Interviewer: What surface does this minibinder cover?

Designer: A mostly helical face of a HEPN domain-containing protein from Chryseobacterium, with adjoining loops, where aromatic side chains lie among polar and charged ones. Every structure here, and every gain, loss or lack of change, is computed rather than measured.

Interviewer: The target sequence is: MANSLDHAKHNHTLCKNLRDGNIFYDWCVTTAFYSALHYVNLKILPCKISQDTITNIKEAQQKLNSPTLHDTRLKLVKLQCDTIAKQYRWLKDHAHNARYVTYKIPVGNADKAIDFLNKIAKYCTTK

The starting binder is: GEDEDEEEEERKARRLAHKLVESFLENGEVGDYLLDLIKRVKNPSYRRIFEQFVKFLETFKDSPEDLADLRDILRRQKGYSQ

Computed backbone of the complex, before any changes:
């Protein structure tokens, strides 16, 4: 597998190209989420939970007793990347709803997803 | 009219995106028939998008955890649409 940064950047570029296509607003939101997911992985792992060093998301899920990997990542983002936690949560919540009601996703939601993704990318790729 | 032709082209493009995702989730890969369809997409911007989209989906092959997440998201969405 290519590293998380390569996947984050690929999906980021795809999100922008989907927006420029003007008919892919649902996939803009979805790809923005999966770009953001790879960006936040750069910051949330490894992490410490109850004095244990946790190196992968499955291990974190077990330690946090979280029902899904998506919920686990959100918890880690809230704990370690609070500045962009609201943006990440918005992307997570909206990625689930977009794919099967495509004509009902307004362009404003796609533009918001891109704005949030840009903020997350900046946070995760600068020191 | 003319507006209906443009809407049909846009609808076909969105249907192709859905078919790519469904093929990947059902078969673990995008089928060769769909890959050939992408090569025949006349609009170069759409063709590039679909090529990138296939690559996006393929990154999930190497991450069982991310693949499971994608399936969970789409299962919820498919259940809603079914």
């Amino acid at each position: 597998m290519a590293n998380s940064l390569d996947h984050a950047k690929h999906n980021h570029t795809l999100c922008k190209n989907l927006r420029d296509g003007n008919i892919f607003y649902d996939w803009c939101v979805t790809t923005a989420f999966y770009s953001a997911l790879h960006y936040v992985n750069l910051k949330i792992l490894p992490c410490k939970i109850s004095q244990d060093t946790i190196t992968n998301i499955k291990e974190a899920q077990q330690k946090l007793n979280s029902p899904t990997l998506h919920d686990t990542r959100l918890k880690l983002v809230k704990l370690q990347c609070d500045t962009i936690a609201k943006q990440y949560r918005w992307l997570k919540d909206h990625a689930h709803n977009a794919r099967y009601v495509t004509y009902k996703i307004p362009v404003g939601n796609a533009d918001k997803a891109i704005d949030f993704l840009n903020k997350i990318a900046k946070y995760c790729t600068t020191k | 009219g003319e507006d209906e032709d443009e809407e049909e082209e846009e609808r076909k493009a969105r249907r192709l995106a859905h078919k790519l995702v469904e093929s990947f989730l059902e078969n673990g890969e995008v089928g060769d028939y769909l890959l050939d369809l992408i090569k025949r997409v006349k609009n170069p911007s759409y063709r590039r998008i679909f090529e990138q989209f296939v690559k996006f989906l393929e990154t999930f092959k190497d991450s069982p955890e991310d693949l499971a997440d994608l399936r969970d998201i789409l299962r919820r969405q498919k259940g809603y649409s079914q």

What does p.Glu65Gln do in binder helix 4, where the glutamate rests against target Leu69?

Designer: It is predicted to be neutral, so glutamate stays. Glutamine keeps that contact, suggesting the charge matters little in this design.

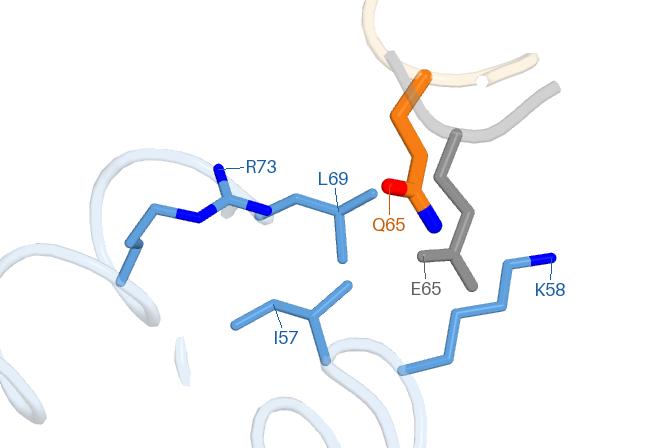
Substitution p.Glu65Gln near target Leu69 and Arg73, with the old side chain gray, the new one orange and target residues blue. Dashes in these pictures mark polar contacts in a single prediction; the text counts only contacts that most of the models share.

Interviewer: And p.Phe56His in helix 3? The phenylalanine touches target Asn11, Leu14, Thr31 and Tyr34.

Designer: That candidate ranks far lower. The binder shifts, and histidine hydrogen-bonds to the backbone of target His10 and Leu14, leaving Asn11, Thr31 and Tyr34. A smaller, polar ring probably fills this site poorly.

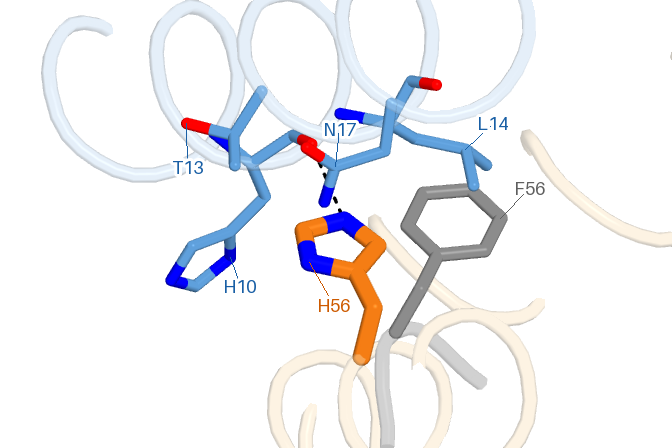
Substitution p.Phe56His near target His10, Thr13 and Leu14, with the old binder overlaid on the new pose.

Interviewer: What about p.Leu74Lys, at a helix 4 position without lasting target contact?

Designer: Predicted affinity is lower. Lysine makes no lasting contact either, so the interface offers no explanation. Leucine may support the binder's own fold.

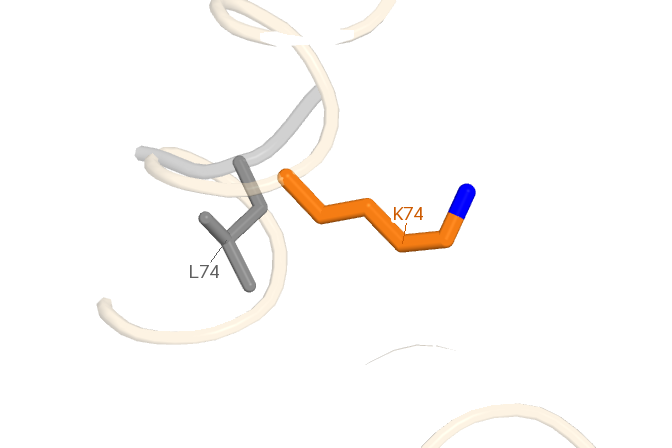
Substitution p.Leu74Lys, with the old binder overlaid on the new pose and no target residue close enough to draw.

Interviewer: Binder Tyr46 in helix 3 lies against target Ile23 and Phe24. How does p.Tyr46Ser fare?

Designer: It ranks about the same and is not kept. Serine loses both contacts, but binder Ala13 and Arg14 reach target Phe24, and Arg14 pairs with target Asp26, perhaps compensating.

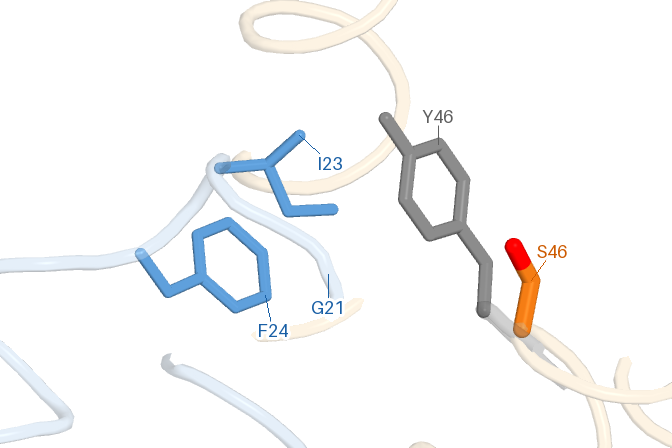
Substitution p.Tyr46Ser beside target Gly21, Ile23 and Phe24.

Interviewer: And p.Gln77Lys in helix 4, where glutamine only grazes target Arg99 and Tyr100?

Designer: This is predicted to be beneficial and gives the best design so far. Lysine forms a salt bridge with target Asp26 and lies against Trp27, while binder Arg14 also pairs with Asp26. A long hydrocarbon stem with a positive tip plausibly suits this neighbouring ring and acid.

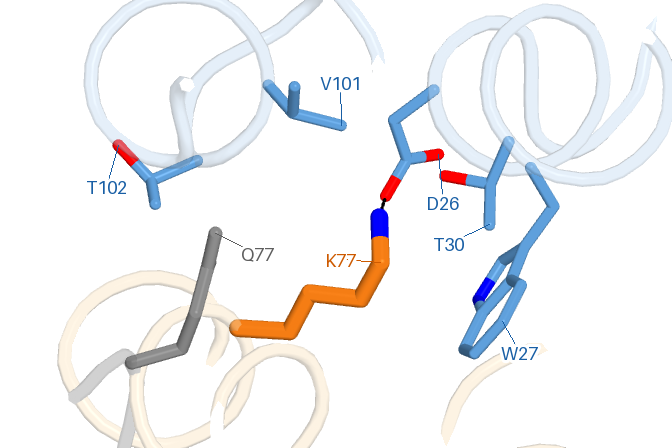
Substitution p.Gln77Lys near target Asp26 and Trp27, with the old binder overlaid on the new pose.

Interviewer: With Lys77 carried forward, what does p.Phe60Ala do? That helix 3 ring meets target Tyr34.

Designer: It is expected to reduce affinity sharply. Alanine loses the contact, the binder shifts, and its Gln52 leaves target His10. The ring pairing may help hold helix 3 in place.

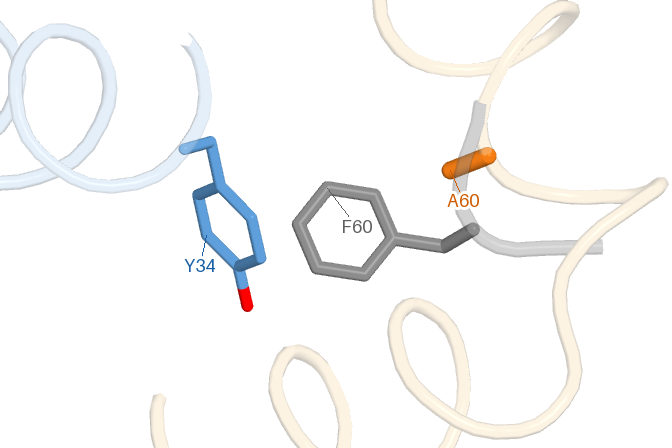
Substitution p.Phe60Ala beside target Tyr34.

Interviewer: In helix 1, binder Ala13 brushes target Ile23 and Phe24. What about p.Ala13Val?

Designer: It ranks lower. Valine touches both more fully, but contacts elsewhere disappear, including binder Phe56 with target Trp27. The bulk may disturb the fit, and valine also suits helices less than alanine does.

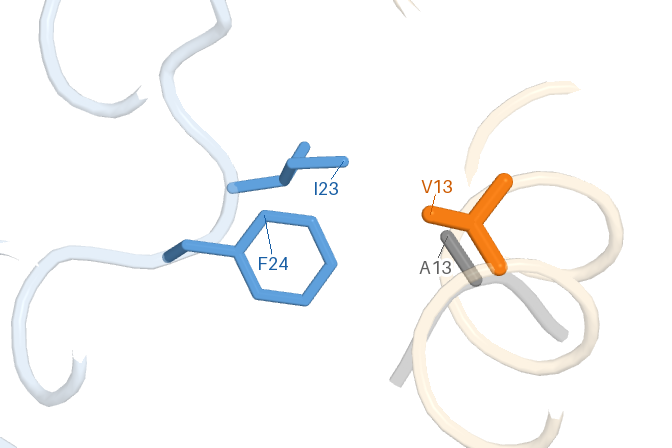
Substitution p.Ala13Val beside target Ile23 and Phe24.

Interviewer: And p.Arg14Gly next door? The arginine touches target Phe24 and pairs with Asp26.

Designer: The substitution is predicted to be deleterious. Glycine hardly reaches Phe24 and cannot form the salt bridge. Its flexibility may also loosen helix 1.

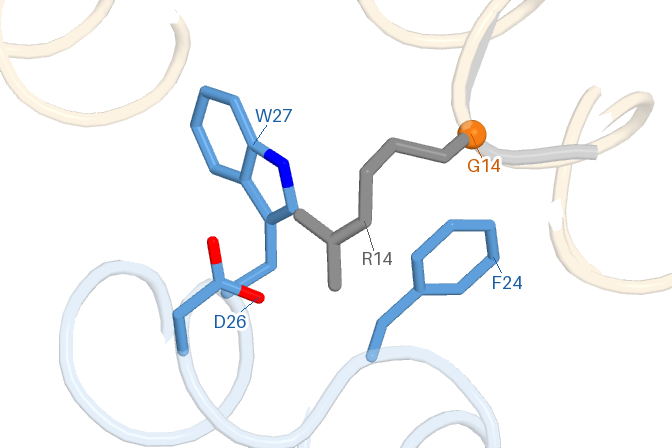
Substitution p.Arg14Gly near target Phe24, Asp26 and Trp27.

Interviewer: Binder Ser45 in helix 3 has no persistent target partner. What follows from p.Ser45Leu?

Designer: Predicted affinity is higher, making this the best design so far. Leucine reaches target Asn17 and Asp20, while binder Tyr46 and Ile49 gain contact with target Phe24, though some other contacts go. The larger, helix-friendly side chain probably extends the interface edge.

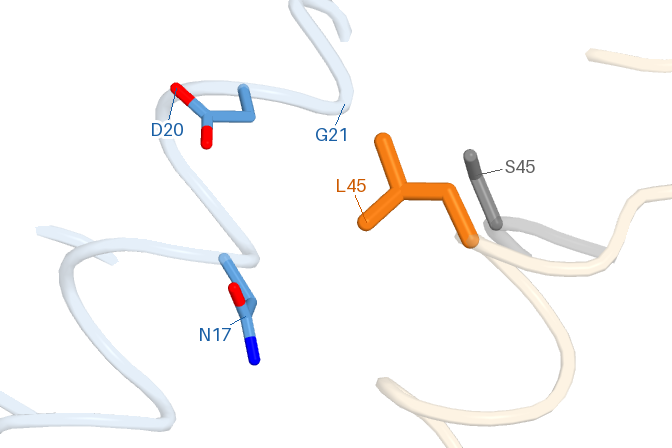
Substitution p.Ser45Leu near target Asn17, Asp20 and Gly21.

Interviewer: Keeping Leu45, how about p.Val21Ile in helix 1, where valine touches target Trp27?

Designer: The candidate ranks lower. Isoleucine still meets Trp27, but binder Leu45 loses target Asp20, and binder Tyr46 and Ile49 lose target Phe24. The extra carbon may nudge the helices out of position.

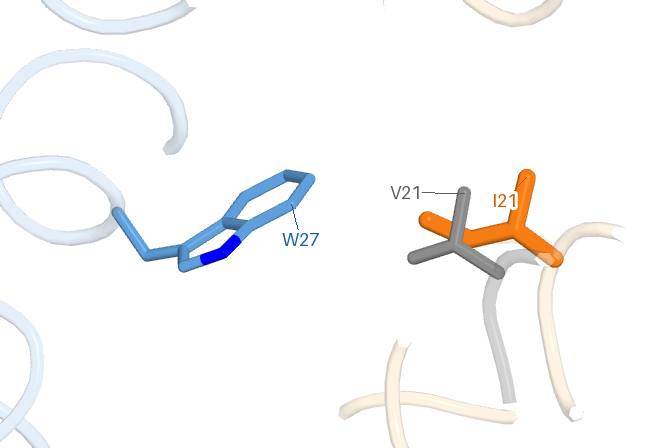
Substitution p.Val21Ile beside target Trp27.

Interviewer: Returning to binder Phe60 against target Tyr34, what does p.Phe60Leu do?

Designer: Predicted affinity is far lower, although leucine still touches Tyr34. Taken with the alanine result, this suggests that the position needs phenylalanine's size or flat aromatic face, beyond simple hydrophobicity.

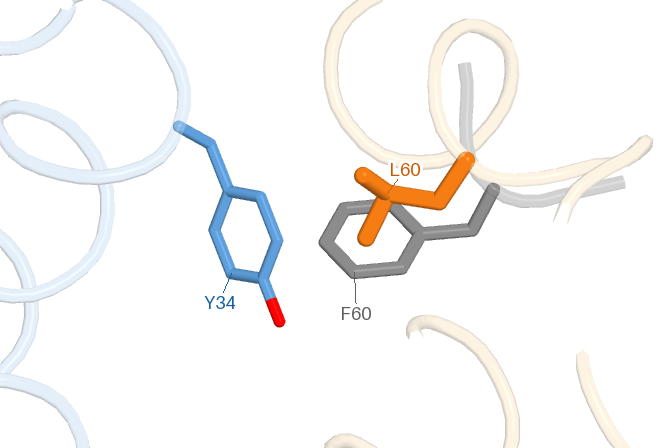
Substitution p.Phe60Leu beside target Tyr34.

Interviewer: Binder Asp66 in helix 4 also lies against target Tyr34. And p.Asp66Leu?

Designer: It is expected to enhance affinity and joins the best design so far. Leucine keeps the Tyr34 contact, with mixed gains and losses elsewhere. A nonpolar side chain probably sits more comfortably against that ring than a carboxylate, which is costly to remove from water.

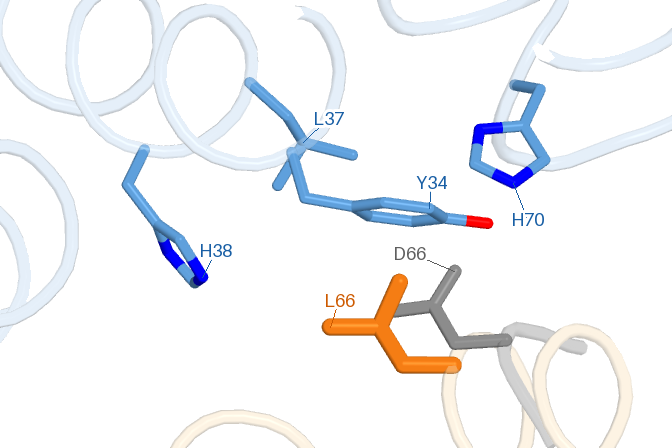
Substitution p.Asp66Leu near target Tyr34, Leu37, His38 and His70.

Interviewer: What about p.Tyr80Arg in helix 4, where tyrosine skims target Tyr100 and Tyr103?

Designer: Predicted affinity is essentially unchanged, so tyrosine stays. Arginine only brushes Tyr100, and neither side chain seems engaged enough to matter.

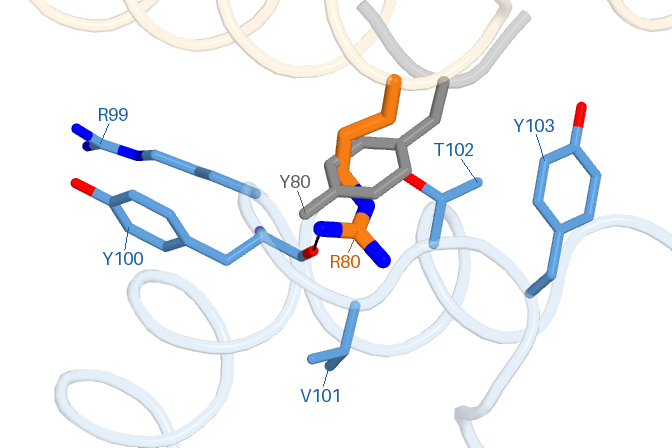
Substitution p.Tyr80Arg near target Arg99, Tyr100 and Tyr103.

Interviewer: Binder Lys77 now pairs with target Asp26, touches Trp27 and hydrogen-bonds to Thr102. How does p.Lys77Asn compare?

Designer: It ranks lower. Asparagine holds none of those contacts, and binder Asp69 and Asp72 lose their salt bridges to target Arg99. Like the original glutamine, it presumably lacks the reach and charge this site favors.

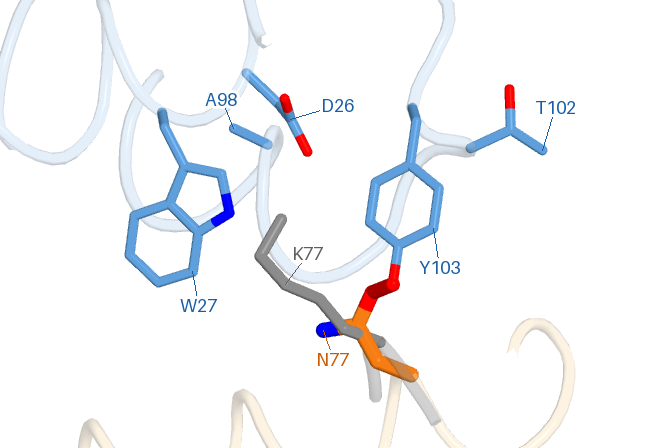
Substitution p.Lys77Asn near target Asp26, Trp27 and Thr102.

Interviewer: And p.Asp69Asn in helix 4? Besides pairing with target Arg99, the aspartate touches and hydrogen-bonds to Tyr34 and His70.

Designer: That is predicted to be deleterious. Asparagine keeps the hydrogen bonds but loses the salt bridge and close packing, and binder Glu65 leaves target His70. The two side chains are similar in shape, so charge is the likely difference.

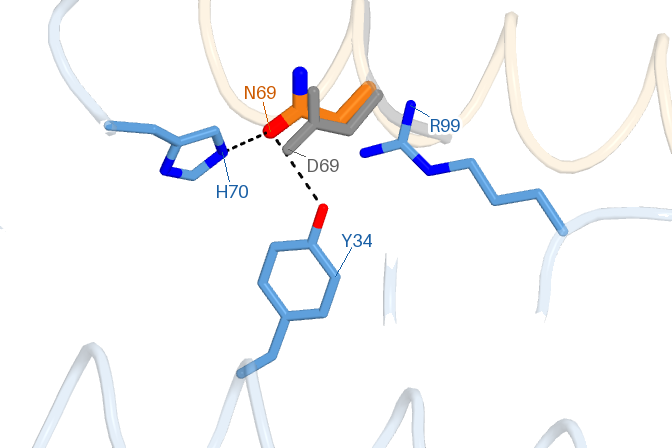
Substitution p.Asp69Asn near target Tyr34, His70 and Arg99.

Interviewer: Binder Arg14 now touches target Phe24 and Tyr103 and pairs with Asp26. What does p.Arg14Tyr do?

Designer: It is predicted to be neutral, and arginine stays. Tyrosine lies against target Phe24, Asp26 and Trp27 and hydrogen-bonds to Asp26. Unlike glycine, it apparently offers enough to replace the salt bridge.

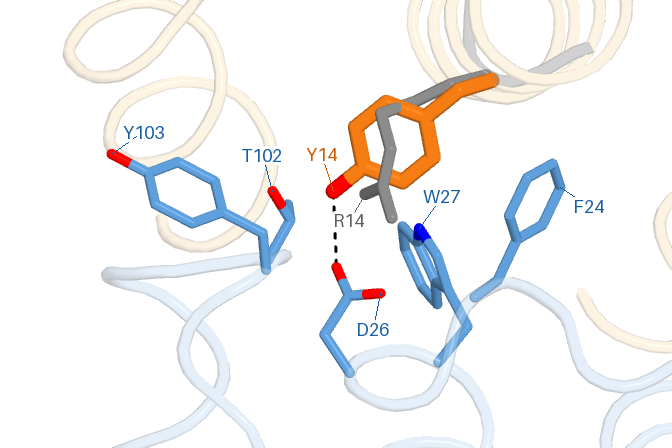
Substitution p.Arg14Tyr near target Phe24, Asp26 and Trp27.

Interviewer: Which design is best overall?

Designer: The one carrying p.Gln77Lys, p.Ser45Leu and p.Asp66Leu. It ranks far higher than the start, and its interface is predicted with confidence.

Its sequence is: GEDEDEEEEERKARRLAHKLVESFLENGEVGDYLLDLIKRVKNPLYRRIFEQFVKFLETFKDSPELLADLRDILRRKKGYSQ

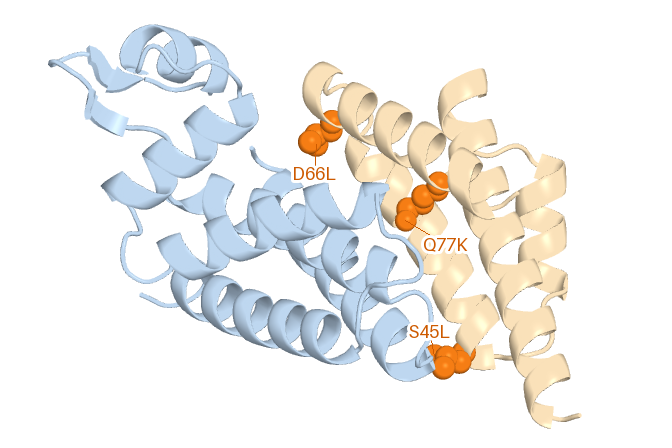
The whole final complex, with the target pale blue, the binder pale orange and side chains differing from the start as orange spheres.

Interviewer: What does this target want from a binder?

Designer: The predictions favor phenylalanines at binder positions 56 and 60, against target Leu14, Thr31 and Tyr34. Around them they favor matched charges: binder Lys77 for target Asp26, and binder Asp69 for target Arg99. Leucine suits binder position 66, beside target Tyr34, and position 45 at the edge. Binder position 14 accepts arginine or tyrosine, both able to engage target Phe24 and Asp26, while binder positions 46, 65 and 80 tolerate the substitutions tried.

Above all, the predictions argue against shrinking either phenylalanine. They also disfavor removing the binder's charge at 69 or 77, placing glycine at 14 or lysine at 74, and adding branched bulk at 13 or 21.